The target is a DUF3885 domain-containing protein.

Target sequence: MINTWKDFEDTFNNVFGRINTTSLASIDRNRLRIELGGEGDDSARVIQAIQRSNRILEYCFSGKDVWIRAILWSEDEEAALEMAGLSVRSANKLFRQKKEDEEVLYLFFDRYTDSLGKVLTTSIINYEMALEPSANITCYFINLKDQLIINIYDDRGMDIFSPNDDLIYAIGRQFSGWLLK

Starting minibinder sequence: MSEQRRFLMIKYKVLVDLAYMLMIESGVTREDIEERVDEVLESYSDEITDKQRRILRRKILFMLDDLEAYL

Computed backbone of the complex, before any changes:
């Protein structure tokens, strides 16, 4: 039973090992890197990045529960998310880890929804493109049962990691045309 | 330039500088990385507040923690 952010971190480490949840870039096995925005003008890149990221999130999380680990890089970001369409209080569970200048939110939703994915991906991608609505956040989508973690790091790409060989292989085949070399 | 764009510009300039250093140098320590981040951020001290500098520093180092574990 996960009742605190420390309980979440313990469960996370049991599932994924001790990996740095701030960046998946250094993981060399069972990690997929997805091209989101690609080439083109800023508008085309934003549209494609939002579309590709949500297609992947739907494939991976549709009909499932999800943990969102969100690093809010300033005190304004919770309000920014609310303006973008996500009240953090709508989560079935909400834990807060206050750090010196940033806050980490751990949100649990019983069921992933397309609107959740749209708000979070749009907020991240728009921020990196200096568009609104936006939020200066780092965000991880996690399903503990499926042993899956996804990080959309900016408008250029996302990383997908799972210690489950079959799962990561299936995702890579599904989205083979978007894999970065 | 807007505050958001300035924040993003500075973040990317620091990250590019670090990526170059990590590509060409060996034996790079955590202290070397922190010193370089501080050097580049100091060059923008007239454009950002102390709070903004602390946030940038923390976000940049946070993004690179995983890379340090492999060095």

All structures and outcomes here are computed rather than measured, so read each effect on binding as a prediction.

## Trial 1

Q: True or false: Y20K/K59R/Y70E is predicted to cost the starting binder some binding.

A: False; predicted binding improves, and this becomes the running best. The starting design has no reliable placement on the target. Now, in binder helix 3, R59 lies against target W73 and forms a salt bridge with target E128, while E70 pairs with target R156. Binder K20, in helix 1, makes no lasting contact. Complementary charges plausibly help, but no single change can take the credit.

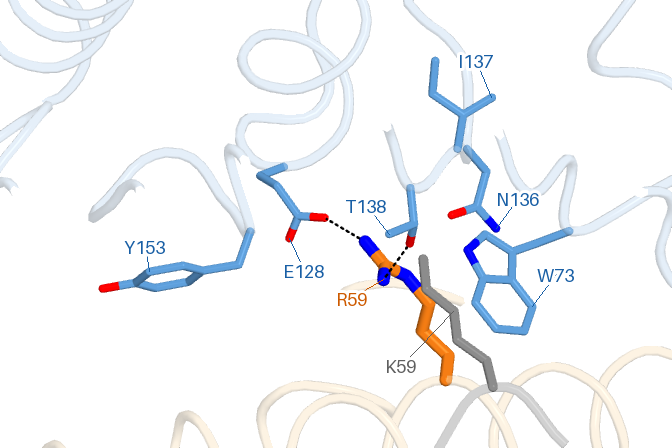
K59R is shown with target W73, E128 and their neighbours, with the old side chain gray, the new one orange and target residues blue. Here and below, any dashes link polar atoms that lie close in one sampled model; a bond that most other predictions lack is treated as absent in the text.

## Trial 2

Q: What is the expected affinity change for the F7V/Y12N/L56A variant?

A: A decrease, so the running best stays. In binder helix 1, Y12 hydrogen-bonds to target E128 and F7 grazes target Y127 and N136; binder L56, in helix 3, has no steady partner. The variant cannot be placed reliably. Asparagine may be too short to replace the tyrosine, though shrinking the other side chains could also matter.

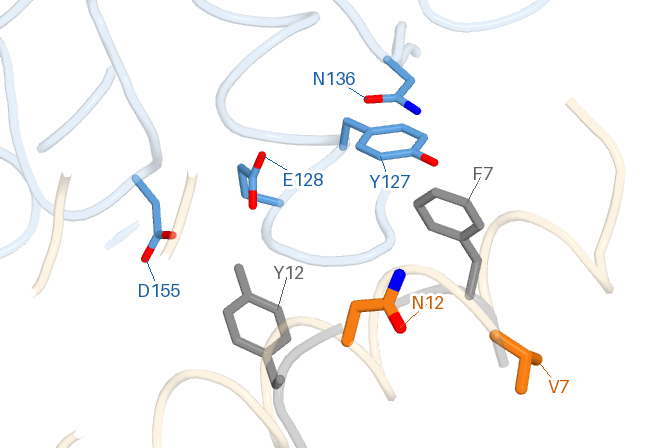
Y12N and F7V are shown with target Y127, E128, N136 and D155.

## Trial 3

Q: Does F7K/R59E/M63Q strengthen the binder's predicted binding?

A: No, modelled binding gets far weaker, and the changes are dropped. Binder F7 and M63 only brush the target, the latter at D154, whereas binder R59 pairs with target E128. No dependable binding mode remains. Glutamate at 59 would turn attraction into repulsion, a likely contributor that this trial does not isolate.

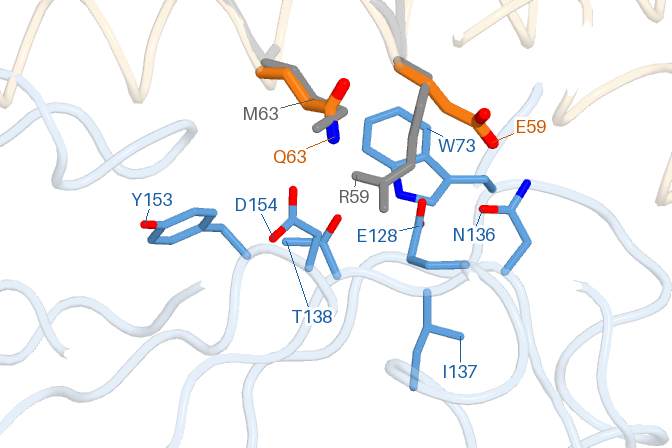
R59E and M63Q are overlaid on the earlier design's pose, near target W73, E128 and D154.

## Trial 4

Q: In short, what is the expected effect of R59L on binding?

A: It is expected to diminish binding, so R59 stays. This change alone leaves the binder without a convincing placement. Leucine could in principle pack against target W73, but it cannot form the salt bridge to target E128, suggesting that this position needs positive charge as well as bulk.

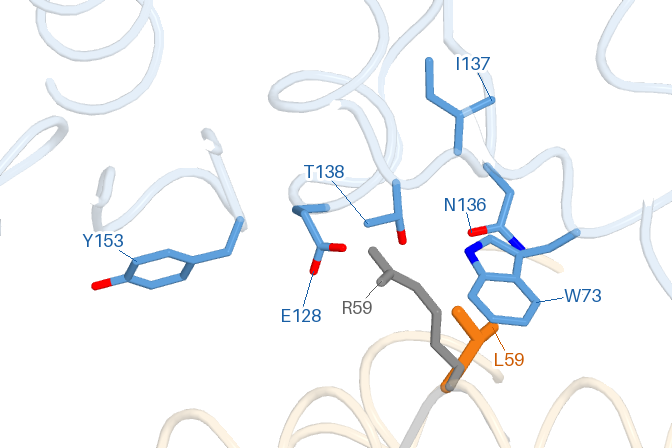
R59L is shown with target residues including W73, E128 and N136.

## Trial 5

Q: Does K11L/R58W/E70D compromise predicted binding relative to the running best?

A: Yes, severely, and it is set aside. Each original residue makes salt bridges: binder K11 with target E128, binder R58 with target D101 and E102, and binder E70 with target R156. R58 also rests on target W73. The variant finds no clear position, perhaps because it removes positive charges facing acidic residues and shortens the acid at 70.

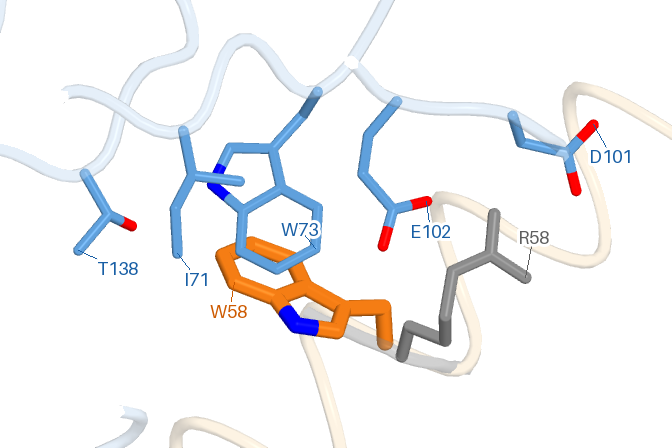
R58W is overlaid on the earlier design's pose, near target W73, D101 and E102.

## Trial 6

Q: True or false: Q4K would cost the binder some of its predicted binding.

A: False; predicted binding is about the same, and the running best keeps Q4. In helix 1, either side chain packs against target Y127 and hydrogen-bonds to target S134. Lysine adds a salt bridge to target E132 but gives up a hydrogen bond to the Y127 backbone, apparently an even trade.

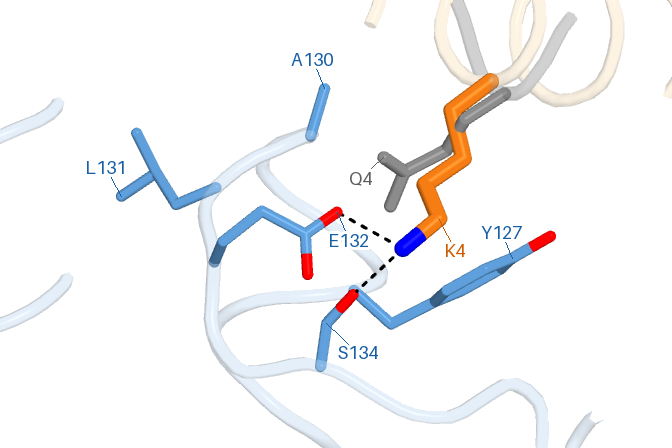
Q4K is shown with target residues including Y127, E132 and S134.

## Trial 7

Q: What affinity change is expected for D66E?

A: A large increase, making this the running best. Binder D66, in helix 3, already pairs with target R33 and packs against target Y153. Glutamate keeps both, adding packing against target S23 and a backbone hydrogen bond with R33, although it remains near the like-charged target D159.

The binder also shifts. Its R5 gains salt bridges to target E77 and E132, and its M1 meets E132, while its Q4 and L8 leave target Y127. The extra methylene may let the acid hold R33 while the whole binder settles more favorably.

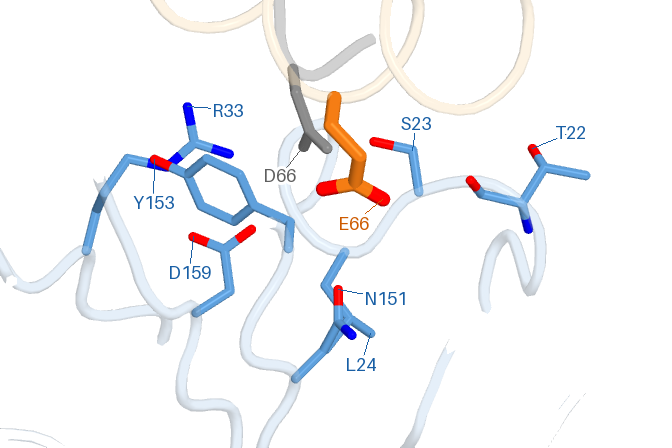
D66E is shown with target residues including S23, R33, Y153 and D159.

## Trial 8

Q: Is R54H/A69L/E70D predicted to strengthen binding?

A: No, computed binding is much weaker, and the running best stands. Along binder helix 3, R54 pairs with target D101, A69 sits against target A25, and E70 bridges target R33 and R156 while hydrogen-bonding to target Y153. The variant has no trustworthy placement. Histidine's usual lack of charge, leucine's bulk and aspartate's shorter reach could each contribute.

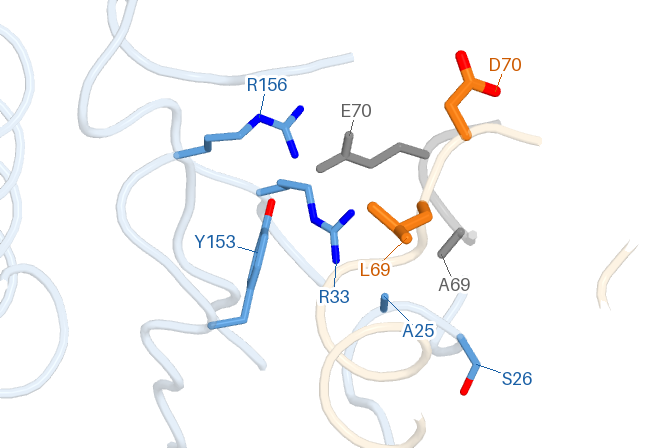
E70D and A69L are overlaid on the earlier design's pose, near target A25, R33, Y153 and R156.

## Trial 9

Q: Briefly, how is Y12N/K20Y/D65E expected to affect binding?

A: It is expected to diminish binding greatly and is not kept. Binder Y12 lies against target Y127 and E128, hydrogen-bonding to the latter. Binder K20 pairs with target D154, though close to the positive target R156, and binder D65 skims target S23. The variant's position is unresolved. Losing the ring at 12 or the charge at 20 may be responsible.

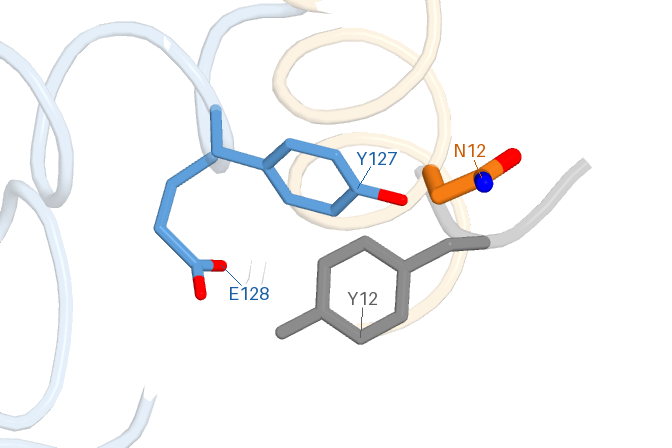
Y12N is overlaid on the earlier design's pose, beside target Y127 and E128.

## Trial 10

Q: Does K13R compromise modelled binding relative to the running best?

A: Yes, it does, so K13 stays. This helix 1 lysine packs against target M129; arginine instead hydrogen-bonds to the backbone of target E128, and binder F62 gains contact with target Y153. Since the charge is unchanged, the lost packing may be worth more than the new contacts.

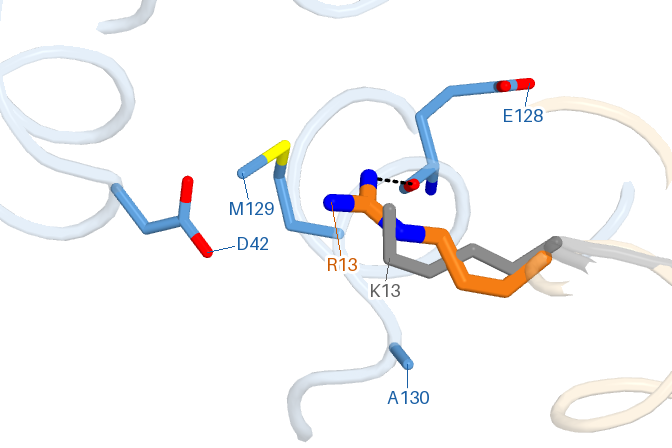
K13R is shown with target D42, E128, M129 and A130.

## Trial 11

Q: True or false: L18M/R58A/R59K is expected to cost the binder some binding.

A: True, much predicted binding is lost, and the changes are discarded. Binder K59 preserves arginine's contacts with target W73, E128 and N136, and binder position 18 has no steady partner either way. Binder A58 still meets W73 but loses the salt bridges to target D101 and E102. The binder shifts, regaining Q4 and L8 contacts with target Y127 while its R5 parts from target E77 and E132. The lost charge at 58 is a plausible cause, though not isolated here.

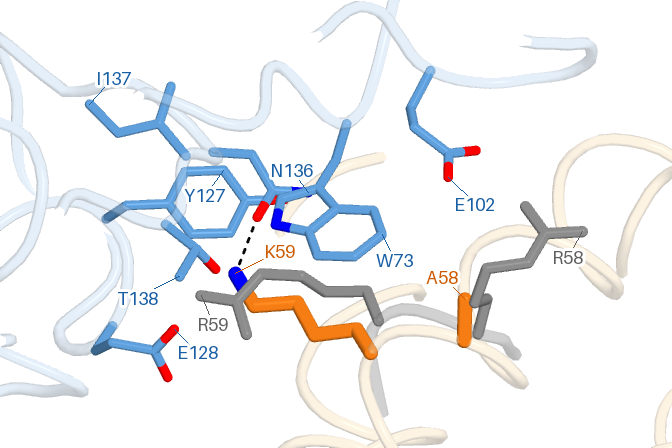
R59K and R58A are shown with target residues including W73, E102, E128 and N136.

## Trial 12

Q: What is the expected affinity change for R5V/E66D/E70D?

A: A large decrease, leaving the running best in place. Binder R5 contacts target D76 and the S134 backbone and pairs with target E77 and E132, while binder E66 and E70 both engage target R33. The variant does not dock convincingly. Valine cannot make salt bridges, and the shorter acids may reach their partners less comfortably.

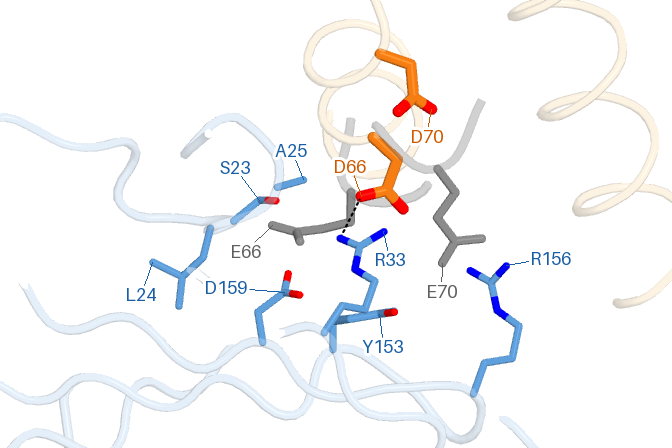
E66D and E70D are shown with target residues including S23, R33, Y153 and R156.

## Trial 13

Q: Does Q4L strengthen computed binding to the target?

A: No, predicted binding gets far weaker, and the variant is not adopted. Neither glutamine nor leucine here touches the target consistently. Elsewhere, binder K51 loses its packing against target D101, and binder E66 its backbone hydrogen bond with target R33. These distant losses do not readily explain so large a drop.

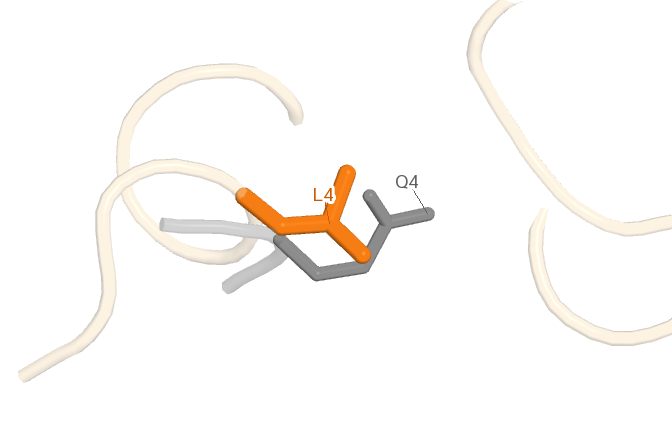
Q4L is shown with no target residue close enough to draw.

## Trial 14

Q: What effect on binding is expected from Q4L/K11R/V14T?

A: It is expected to enhance binding and becomes the running best. None of these helix 1 positions holds a steady target contact before or after, and binder M1 loses its packing against target E132, so the contacts do not explain the gain. Q4L alone fares badly, which shows how much a change's predicted effect can depend on its company.

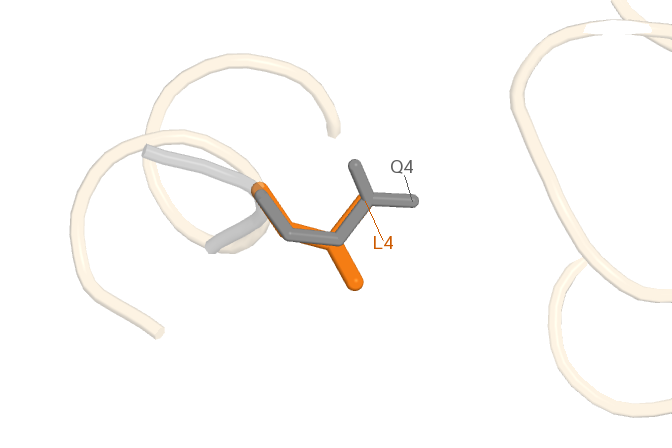
Q4L is shown, again without any target residue near enough to draw.

## Trial 15

Q: Is M21L/L22A/R58A predicted to compromise binding relative to the running best?

A: Yes, heavily, and it is dropped. Binder positions 21 and 22 have no stable target contacts in either form. Binder A58 still touches target W73 but cannot pair with target D101 and E102. The binder moves, and its R5 loses its links to target E77, E132 and the S134 backbone. Suspicion again falls on R58A, although the helix 1 changes might disturb the binder's own packing.

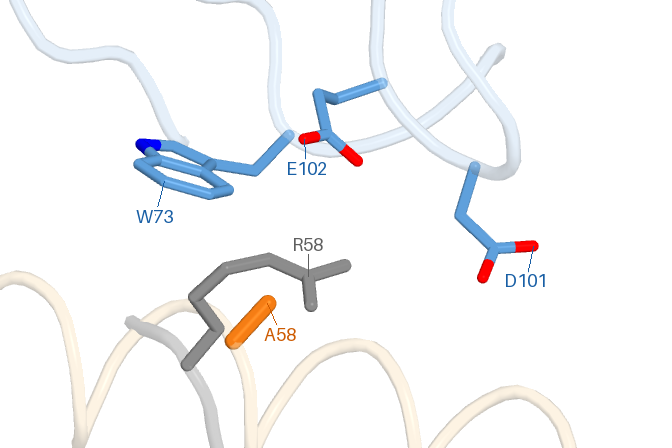
R58A is shown with target W73, D101 and E102.

## Trial 16

Q: True or false: R58A alone would cost the binder some predicted binding.

A: True, and the predicted loss is large, so R58 stays. Arginine lies against target W73 while its charged tip engages target D101 and E102. Alanine loses the salt bridges and scarcely reaches the ring. This isolates the position and suggests that an aromatic residue beside an acidic loop calls for a long, positive side chain.

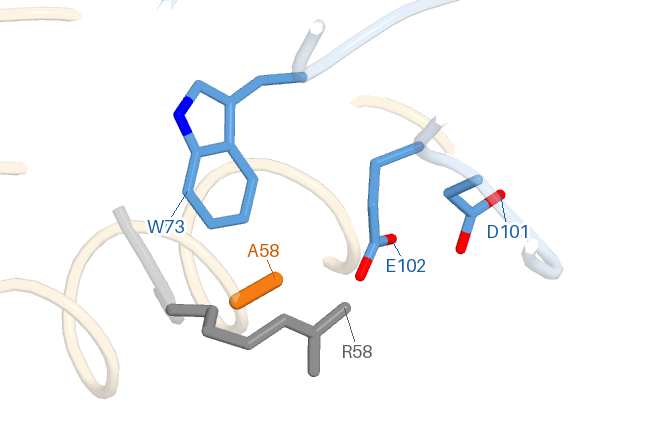
The lone R58A change is shown beside target W73, D101 and E102.

## Trial 17

Q: What affinity change is expected for the S2T/I24E/R58A variant?

A: A steep decrease, and the running best is unchanged. Binder positions 2 and 24 make no persistent target contact before or after. Binder A58 again forfeits the salt bridges and only grazes target W73. Binder M1 regains contact with target E132, which apparently cannot compensate.

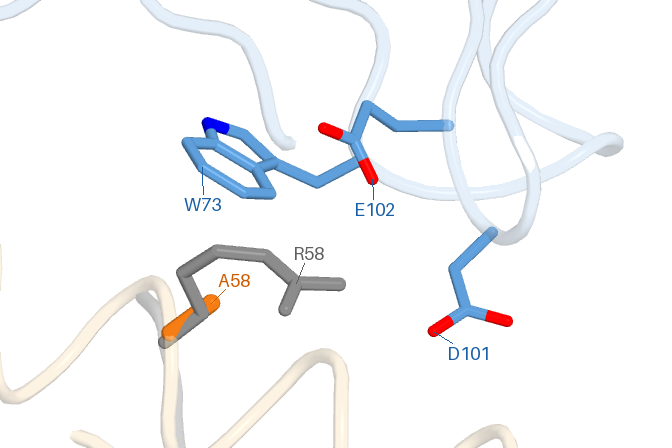
R58A appears with target residues W73, D101 and E102.

## Trial 18

Q: Does R5M/M9T/A69Q strengthen predicted binding?

A: No, modelled binding is far weaker, and the changes are not kept. Binder R5 links to target E77, E132 and S134, binder M9 nestles against target Y127 and A130, and binder A69 meets target A25. The variant has no reliable placement. Lost charge at 5, reduced nonpolar reach at 9 and crowding at 69 are all possible causes.

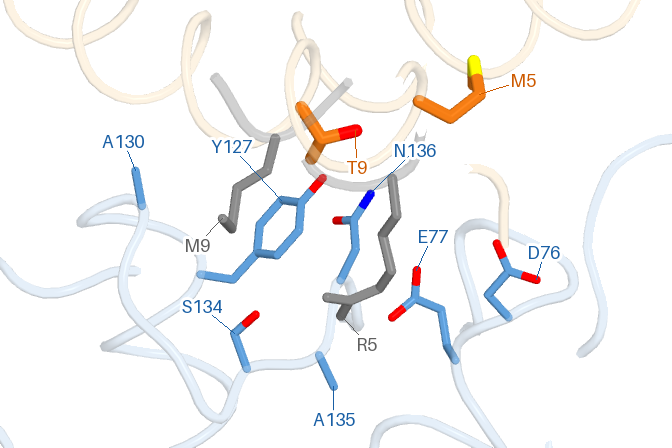
R5M and M9T are overlaid on the earlier design's pose, near target E77, Y127, A130 and S134.

## What this target wants

The best design overall comes from trial 14. It carries Q4L/K11R/V14T/Y20K/K59R/D66E/Y70E, has a confidently modelled interface, and is predicted to bind far better than the start.

Final sequence: MSELRRFLMIRYKTLVDLAKMLMIESGVTREDIEERVDEVLESYSDEITDKQRRILRRRILFMLDELEAEL

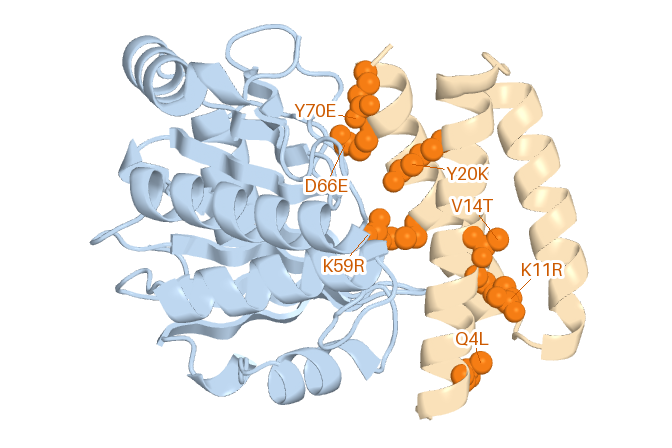
The final complex is shown with the target pale blue, the binder pale orange and side chains that differ from the start as orange spheres.

The predictions favor a binder whose helix 3 runs from positive to negative. Long, positive side chains at binder 58 and 59 lie against target W73 and reach target D101, E102 and E128, with binder K51 and R54 adding salt bridges nearby. Farther along, glutamates at binder 66 and 70 meet target R33, Y153 and R156. Single changes support R58, R59 and E66; the case for E70, and for a small residue at 69, rests on combined changes.

On binder helix 1, the predictions favor lysine over arginine at 13, against target M129. Less directly, they support arginine at 5 for target E77 and E132, and methionine at 9 and tyrosine at 12 against target Y127.

They disfavor removing the positive charge at binder 58 or 59, shortening the interface glutamates to aspartate, and assuming that a position without target contacts, such as binder 4, can be changed freely.